User: The target is a bacterial YlbF family regulator: MWSVDYIGETIQDCPMTMIIGETTFNDADYKTKVKELCQTILDDPTLKEVFDGIDKFMEDDEAKELFSKMQSTGESLQMKQQSGLELTAGEIEEYNKARDKMMENQVATAFVAAQNSIQKVHETIGKAVSMVFENGRVPTDEEFESHCCGSGGCGSCS
The starting design is an 85-residue minibinder: SYQYLVDKAREYEPLFRAAGPEAESAFRQELETLGDSIRAAGGDRKRVEKALFMHRQYSFDTAREYGASLADLVSAMEALQAAFN

Predicted complex (target, then binder):
Amino acid sequence: MWSVDYIGETIQDCPMTMIIGETTFNDADYKTKVKELCQTILDDPTLKEVFDGIDKFMEDDEAKELFSKMQSTGESLQMKQQSGLELTAGEIEEYNKARDKMMENQVATAFVAAQNSIQKVHETIGKAVSMVFENGRVPTDEEFESHCCGSGGCGSCS
Amino acid sequence: SYQYLVDKAREYEPLFRAAGPEAESAFRQELETLGDSIRAAGGDRKRVEKALFMHRQYSFDTAREYGASLADLVSAMEALQAAFN
């Protein structure tokens, strides 16, 4: 999760564009390796259900409606929590009913699972990159395979 | 072309800027992804719909992570959907 803004770089901090031009280093460029990583993700048979689940969801009006209702009621709860307000039992019940109804739809449920899988892939890659910049070295195999910021950070490492 | 949707989405960048530089940076990356997806769609309305749906999901994830206003984001996303419709 690299951000150019972290070092205060502005349009005035881009002298590299003048010196190097649109400098993309060739075959050894990390961008080339990122492209290879993207192809690996596309070809990964364990992620096929992710791609298919999203595409199938986008074509299913009933699944989209059920998900939207759960999303709308959940967003209302989150807005109250962000404001420090107590949630009522009625509000929680309305969300639970919408969630349960959505969970009965296989297409909508597969979409939720796909979203979770995408997030896990994103977190794995982002954590590895963060460790490189923070520690100045490549993560060890043990560190790399820990998707959970160490032993206590997440409930699922499988 | 559906590039006008990117311009519309850019209007709510200040919401993430108010949440801090990490939120702003994450949103800018997502906005760039949206723009790329819309260009790749080549005018295909279904592919644009998918891009907007994914943009909404990631924008809410960003807002939750960094504490951006969810109420303002809901309003922004409804306006974006209306512009698409």
């Amino acid at each position: 999760m690299w951000s150019v803004d972290y070092i205060g770089e502005t349009i005035q901090d881009c002298p590299m564009t003048m010196i190097i031009g649109e400098t993309t280093f060739n075959d050894a460029d990390y961008k080339t390796k990122v492209k290879e990583l993207c192809q690996t993700i596309l070809d990964d048979p364990t992620l096929k259900e992710v791609f298919d689940g999203i595409d199938k969801f986008m074509e299913d009006d009933e699944a989209k409606e059920l998900f939207s209702k759960m999303q709308s009621t959940g967003e209302s709860l989150q807005m109250k929590q962000q404001s420090g307000l107590e949630l009522t039992a009625g509000e929680i019940e309305e969300y639970n009913k919408a969630r349960d109804k959505m969970m009965e739809n296989q297409v909508a449920t597969a979409f939720v699972a796909a979203q979770n899988s995408i997030q896990k892939v994103h977190e794995t890659i982002g954590k590895a990159v963060s460790m490189v910049f923070e520690n100045g070295r490549v993560p060890t195999d043990e560190e790399f395979e820990s998707h959970c910021c160490g032993s206590g950070g997440c409930g699922s490492c499988s | 072309s559906y590039q006008y949707l990117v311009d519309k989405a850019r209007e709510y960048e200040p919401l993430f800027r108010a949440a801090g530089p990490e939120a702003e940076s994450a949103f800018r990356q997502e906005l760039e992804t949206l723009g790329d997806s819309i260009r790749a769609a080549g005018g295909d309305r279904k592919r644009v719909e998918k891009a907007l749906f994914m943009h909404r999901q990631y924008s809410f994830d960003t807002a939750r992570e960094y504490g951006a206003s969810l109420a303002d984001l809901v309003s922004a996303m409804e306006a974006l959907q209306a512009a698409f419709n």
Where do they meet?

Model: Binder helices 3 and 4 and their connecting loop lie across a helical face of the target. At one end, binder F53 nestles among target F57, M58, F67 and F111, with salt bridges nearby. In the middle, binder R56 and Q57 hydrogen-bond to target Q71. At the other end, the binder meets target Q78, M79 and Q82. All structures and binding effects here are computed, not measured.

User: Is G67->N in the binder's loop bad news for binding?

Model: Yes, predicted binding suffers badly. G67 only grazes target Q82, and with asparagine no reliable complex emerges. The loop may need a backbone shape that glycine adopts most easily.

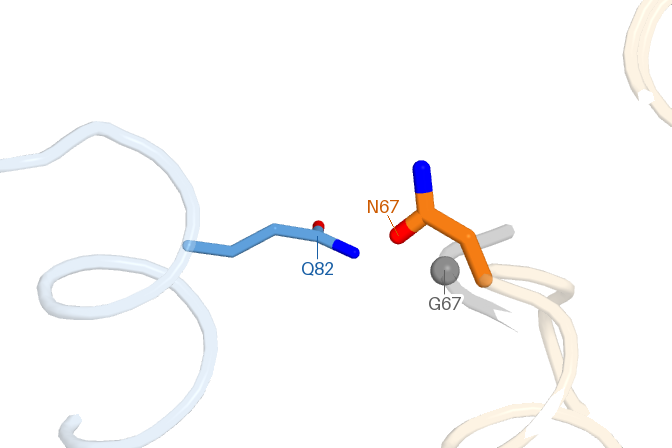
G67->N laid onto the earlier pose near target Q82, with the old side chain gray, the new one orange and target residues blue. Throughout, dashed lines are the polar contacts of just the one model drawn; the discussion ignores those that don't recur across predictions.

User: If L70->H in helix 4 were the only difference from the baseline, would binding stay the same?

Model: No, it is predicted to decrease. L70 rests against target Q78 and Q82, and its backbone hydrogen-bonds to Q82. The histidine variant has no dependable pose, suggesting that a polar ring is a poor replacement for leucine here.

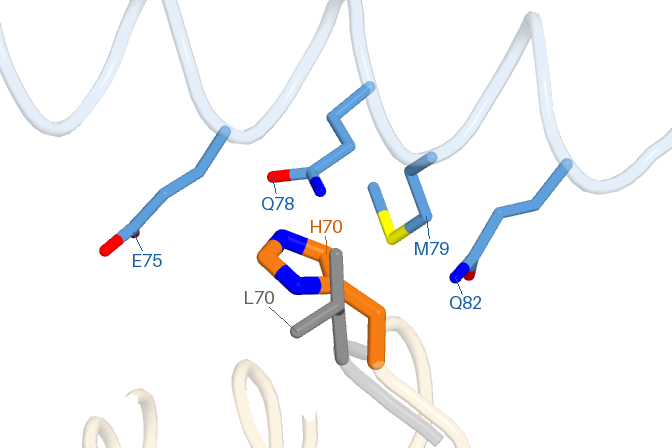
L70->H with target E75, Q78, M79 and Q82.

User: Estimate whether the neighboring A71->I improves, impairs or maintains binding.

Model: It likely impairs predicted binding. Binder A71 sits against target M79, and with isoleucine the binder's placement becomes uncertain. There may be too little room for a branched side chain.

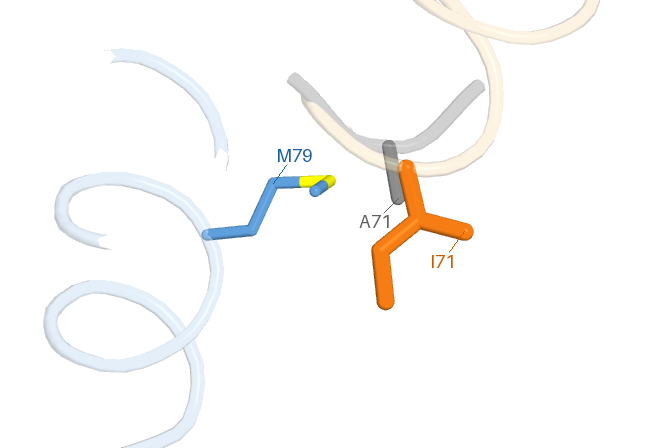
A71->I with target M79.

User: Does M54->F in helix 3 spell trouble?

Model: No, predicted binding rises. Methionine and phenylalanine both lean on target I54, though the pose shifts. A broad, rigid ring may cover this hydrophobic spot better than a flexible chain. This variant becomes the baseline.

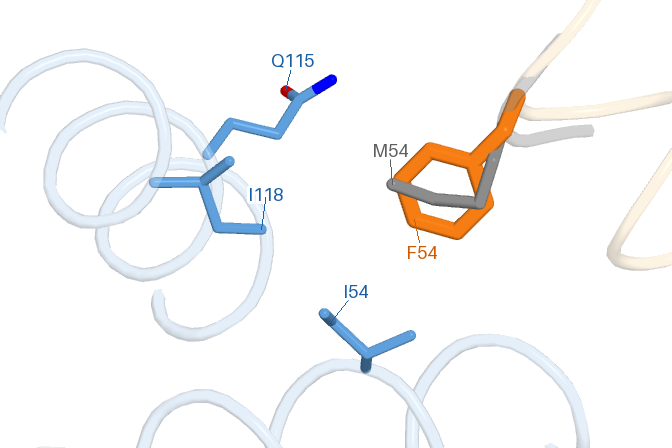
Binder M54->F with target I54, Q115 and I118.

User: With only R64->K in helix 3, would binding match that baseline?

Model: No, it is expected to fall. Binder R64 hydrogen-bonds to target Q78, whereas lysine just brushes Q78 and Q82. The binder shifts, and its A68 and L70 lose their backbone hydrogen bonds to Q82. New contacts from binder F54 to target I118 and binder L70 to target M79 apparently don't compensate. Keeping the positive charge is not enough.

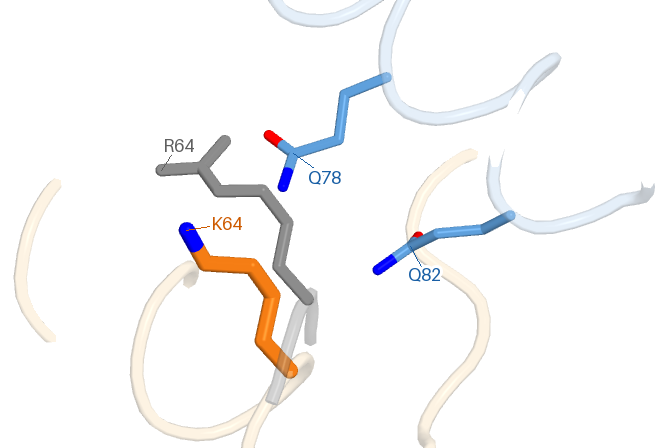
Binder R64->K with target Q78 and Q82.

User: What is your estimate for R64->T?

Model: It likely maintains predicted binding. Threonine has no lasting target contact, and the shifted pose loses binder F54's contact with target I54 and both hydrogen bonds to target Q71. However, binder F60 now meets target Q78 and binder L70 meets target M79, which may offset the losses. The baseline keeps R64.

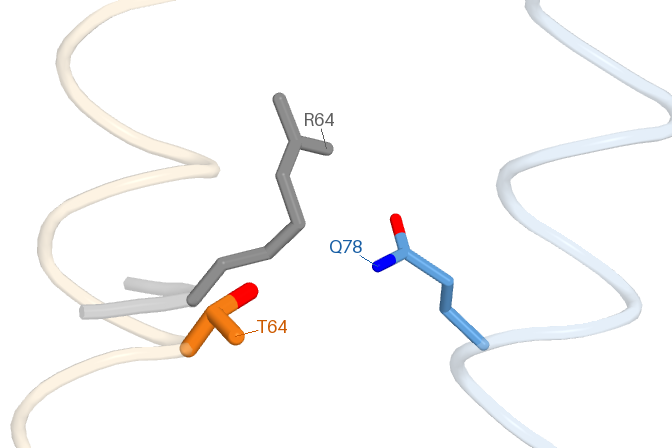
Binder R64->T with target Q78.

User: Is V74->R in helix 4 bad news?

Model: No, good news: modelled binding rises. Valine simply rests against target E75 and M79. In a shifted pose, arginine keeps the M79 contact, forms a salt bridge with E75, and hydrogen-bonds to target S76 and the backbone of target S72. Its length and charged tip seem well suited to this polar patch. The baseline now carries M54->F/V74->R.

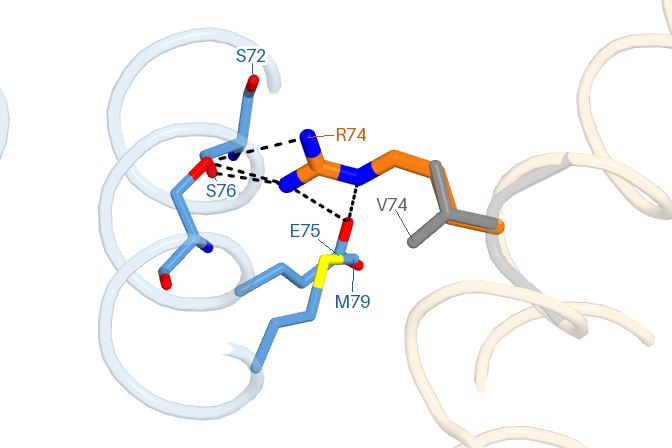
V74->R with target S72, E75, S76 and M79, the old binder laid onto the new pose.

User: Would binding be unchanged with just E30->R in helix 2?

Model: No, it is predicted to drop sharply. Binder E30 has no persistent contact with the target, yet the arginine variant yields no trustworthy pose. The contacts don't explain this.

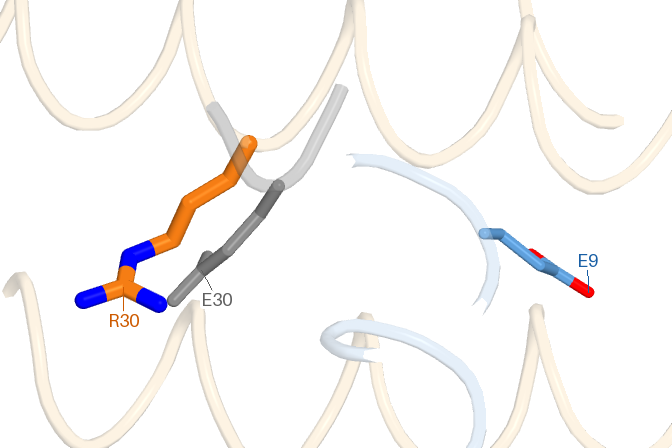
E30->R with target E9.

User: Would E30->Y improve, impair or maintain it?

Model: It likely impairs predicted binding severely, again leaving no reliable complex. Since both a positive and an aromatic replacement fare poorly, the glutamate may support the binder's own fold, though that is only an inference.

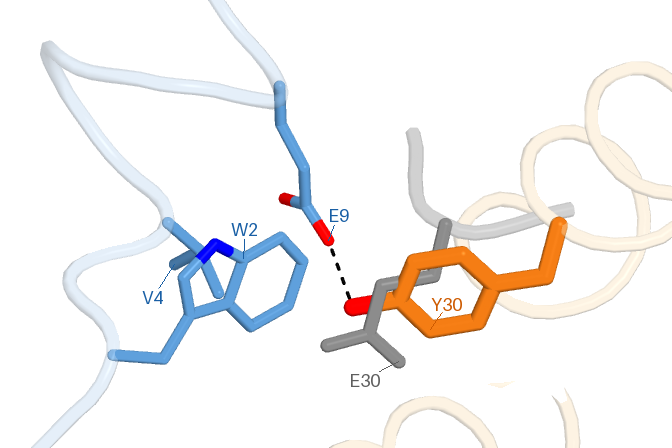
E30->Y with target W2, V4 and E9.

User: Does E65->K in helix 3 hurt?

Model: No, the prediction is neutral. Binder E65 has no regular target partner, and lysine only skims target M1 as the pose shifts. Charge seems to matter little here, and the baseline stays.

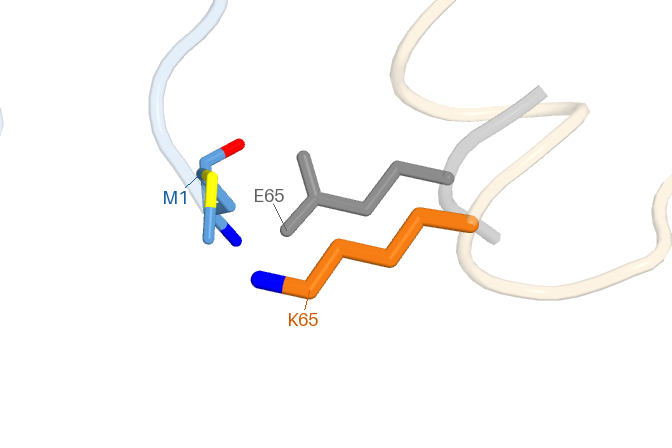
E65->K with target M1.

User: If R56->L in helix 3 were the sole change, would binding hold?

Model: No, a large decrease is predicted. Binder R56 hydrogen-bonds to target Q71 and forms a salt bridge with target E75. Leucine can do neither and makes no lasting contact. Binder L70 also loses its backbone bond to target Q82, while binder R74 gains a hydrogen bond to target S72. This central position appears to need a long, polar, positive side chain.

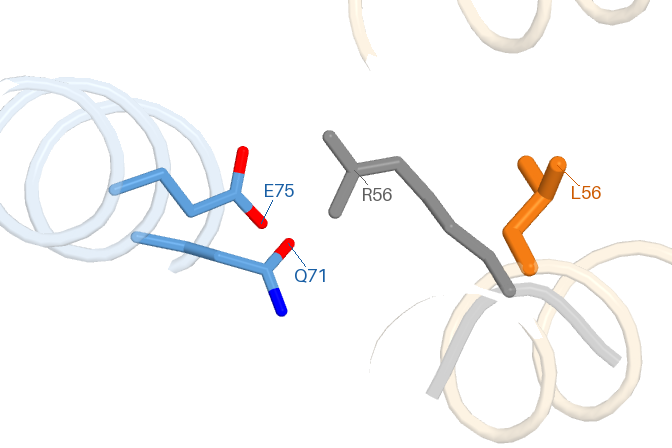
R56->L with target Q71 and E75.

User: How would you rate S69->D in the loop?

Model: It likely maintains predicted binding. The pose shifts, but serine and aspartate alike only graze target Q82, so the added charge seems to have little to act on. It is not carried forward.

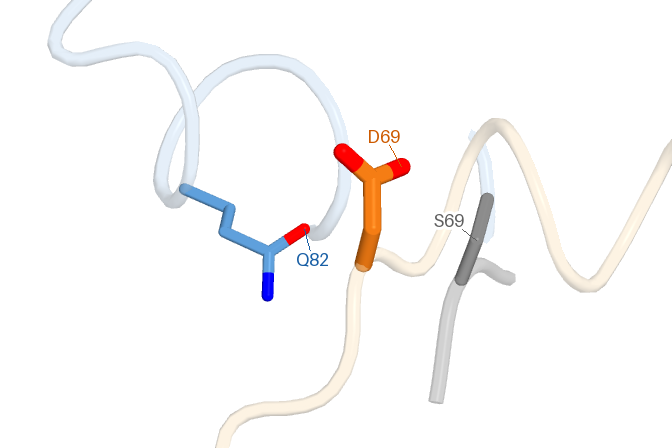
S69->D with target Q82.

User: Is R74->F bad for binding?

Model: Yes, predicted binding suffers greatly. The ring makes only glancing contact with target S72, E75 and M79, and arginine's salt bridge and hydrogen bonds are gone. Together with the valine result, this suggests that arginine's advantage comes from its polar interactions more than its bulk.

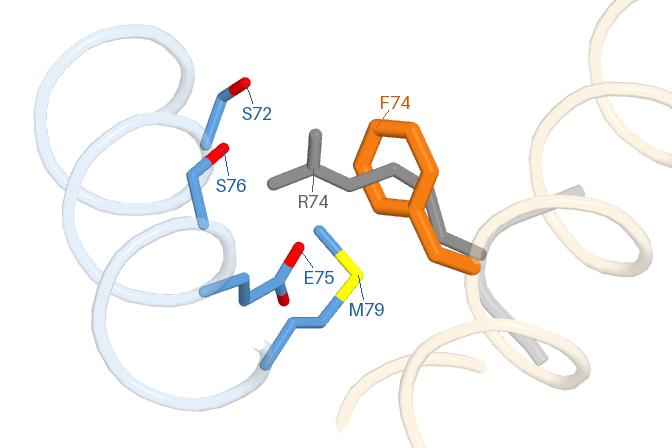
R74->F with target S72, E75, S76 and M79.

User: With E65->Y alone, would binding remain the same?

Model: Yes, it is expected to stay about level. Neither glutamate nor tyrosine settles against the target, which fits a tolerant position outside the interface. The baseline keeps E65.

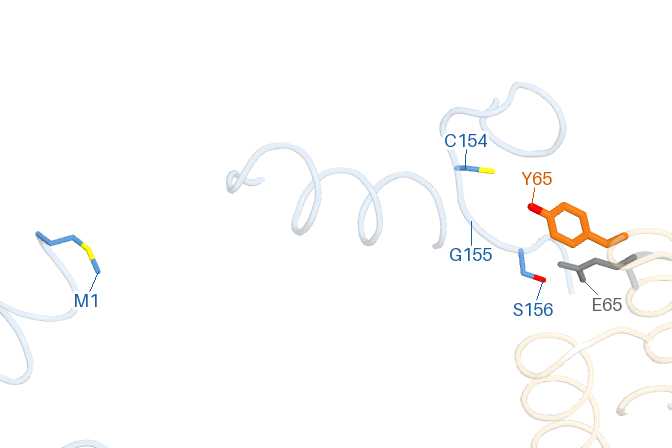
E65->Y with target M1, C154, G155 and S156.

User: Estimate the effect of D36->H in helix 2.

Model: It likely maintains predicted binding. The pose moves, but neither side chain engages the target consistently. The baseline is unchanged.

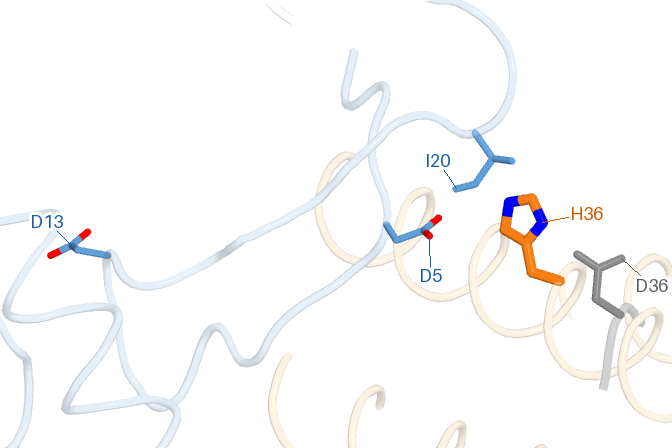
D36->H with target D5, D13 and I20.

User: Is R64->N a setback?

Model: Yes, modelled binding weakens. In this baseline, binder R64 both lies against target Q78 and hydrogen-bonds to it, while the shorter asparagine scarcely reaches it. Binder Q57 also switches its hydrogen bond from target Q71 to Q115, and binder A71 loses contact with target M79.

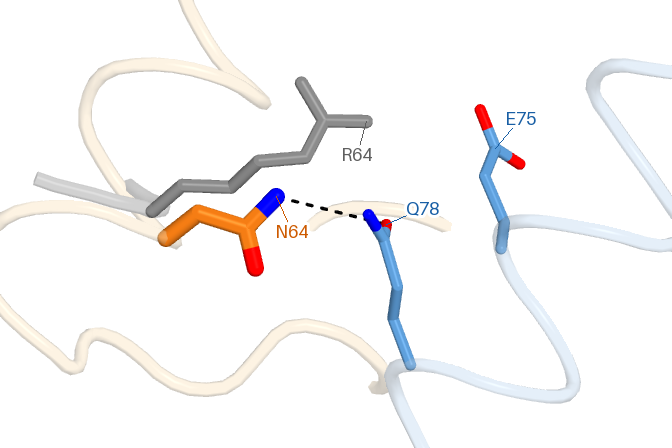
Binder R64->N with target E75 and Q78.

User: Would R64->S by itself leave binding the same?

Model: No, it is predicted to decrease. Serine only brushes target Q78, and the pose shifts, with the same Q57 switch and lost A71 contact in the binder. Arginine's reach may help keep this region seated. Short side chains are not always penalized, though: threonine comes out even, albeit on an earlier baseline and with rearranged contacts.

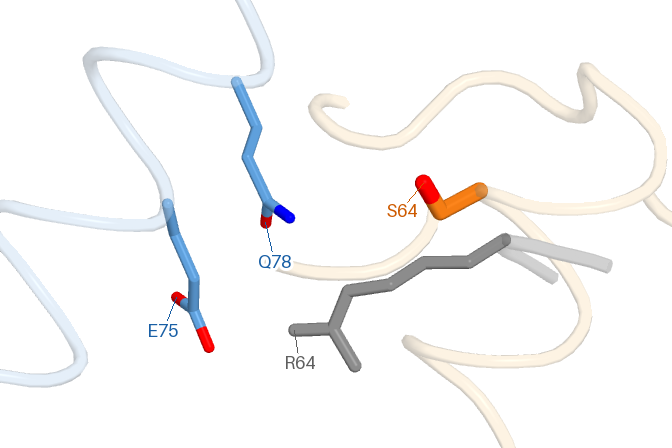
Binder R64->S with target E75 and Q78.

User: Does E49->V in helix 3 improve, impair or maintain binding?

Model: It likely impairs predicted binding heavily. Binder E49 lies against target M58 and forms a salt bridge with target K64. The valine variant has no dependable pose. Valine cannot pair with lysine and is less favorable in a helix, and either could contribute.

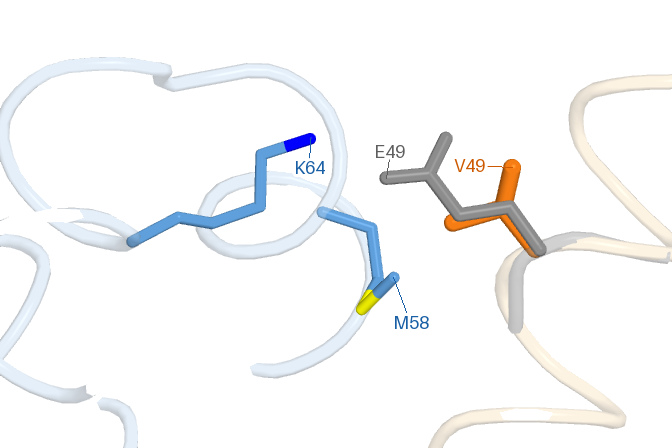
E49->V laid onto the earlier pose, with target M58 and K64.

User: Which design is best overall?

Model: The one carrying M54->F/V74->R, which has a confidently modelled interface and is predicted to bind far better than the start: SYQYLVDKAREYEPLFRAAGPEAESAFRQELETLGDSIRAAGGDRKRVEKALFFHRQYSFDTAREYGASLADLRSAMEALQAAFN

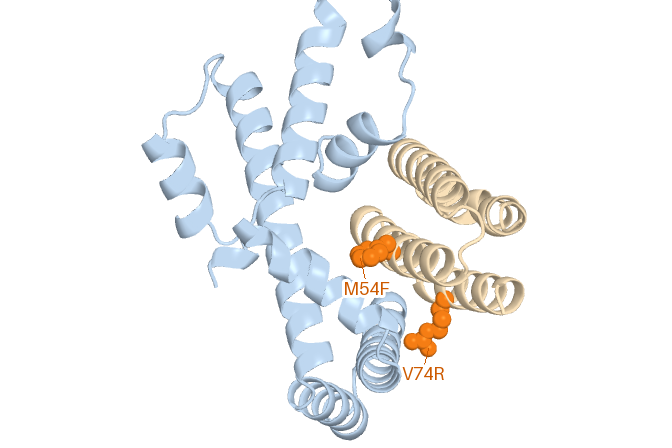
The whole final complex, with the target pale blue, the binder pale orange and the side chains that differ from the start as orange spheres.

User: What does this target want from a binder?

Model: The predictions favor an aromatic core bordered by charged side chains. Binder F53 meets target F57, M58, F67 and F111, and phenylalanine is preferred over methionine at binder position 54, against target I54. Around them, binder E49 pairs with target K64, binder K50 with target D55, and binder K46 with target E59. Of these three, only E49 is probed by a substitution.

On the polar stretch, they favor arginine at binder positions 56 and 74. Both pair with target E75, with R56 also bonding to target Q71, and R74 to target S72 and S76. Binder R64 serves target Q78, although threonine is tolerated in one setting. Toward target M79 and Q82, they favor the binder's G67, L70 and small A71, with backbone hydrogen bonds from A68 and L70 to Q82.

They argue against hydrophobic replacements for binder E49, R56 or R74, against lysine, asparagine or serine at binder 64, and against larger residues at binder 67 or 71. Binder positions 36, 65 and 69 accept the substitutions tried without predicted gain, but E30 shows that a residue can matter without any lasting target contact.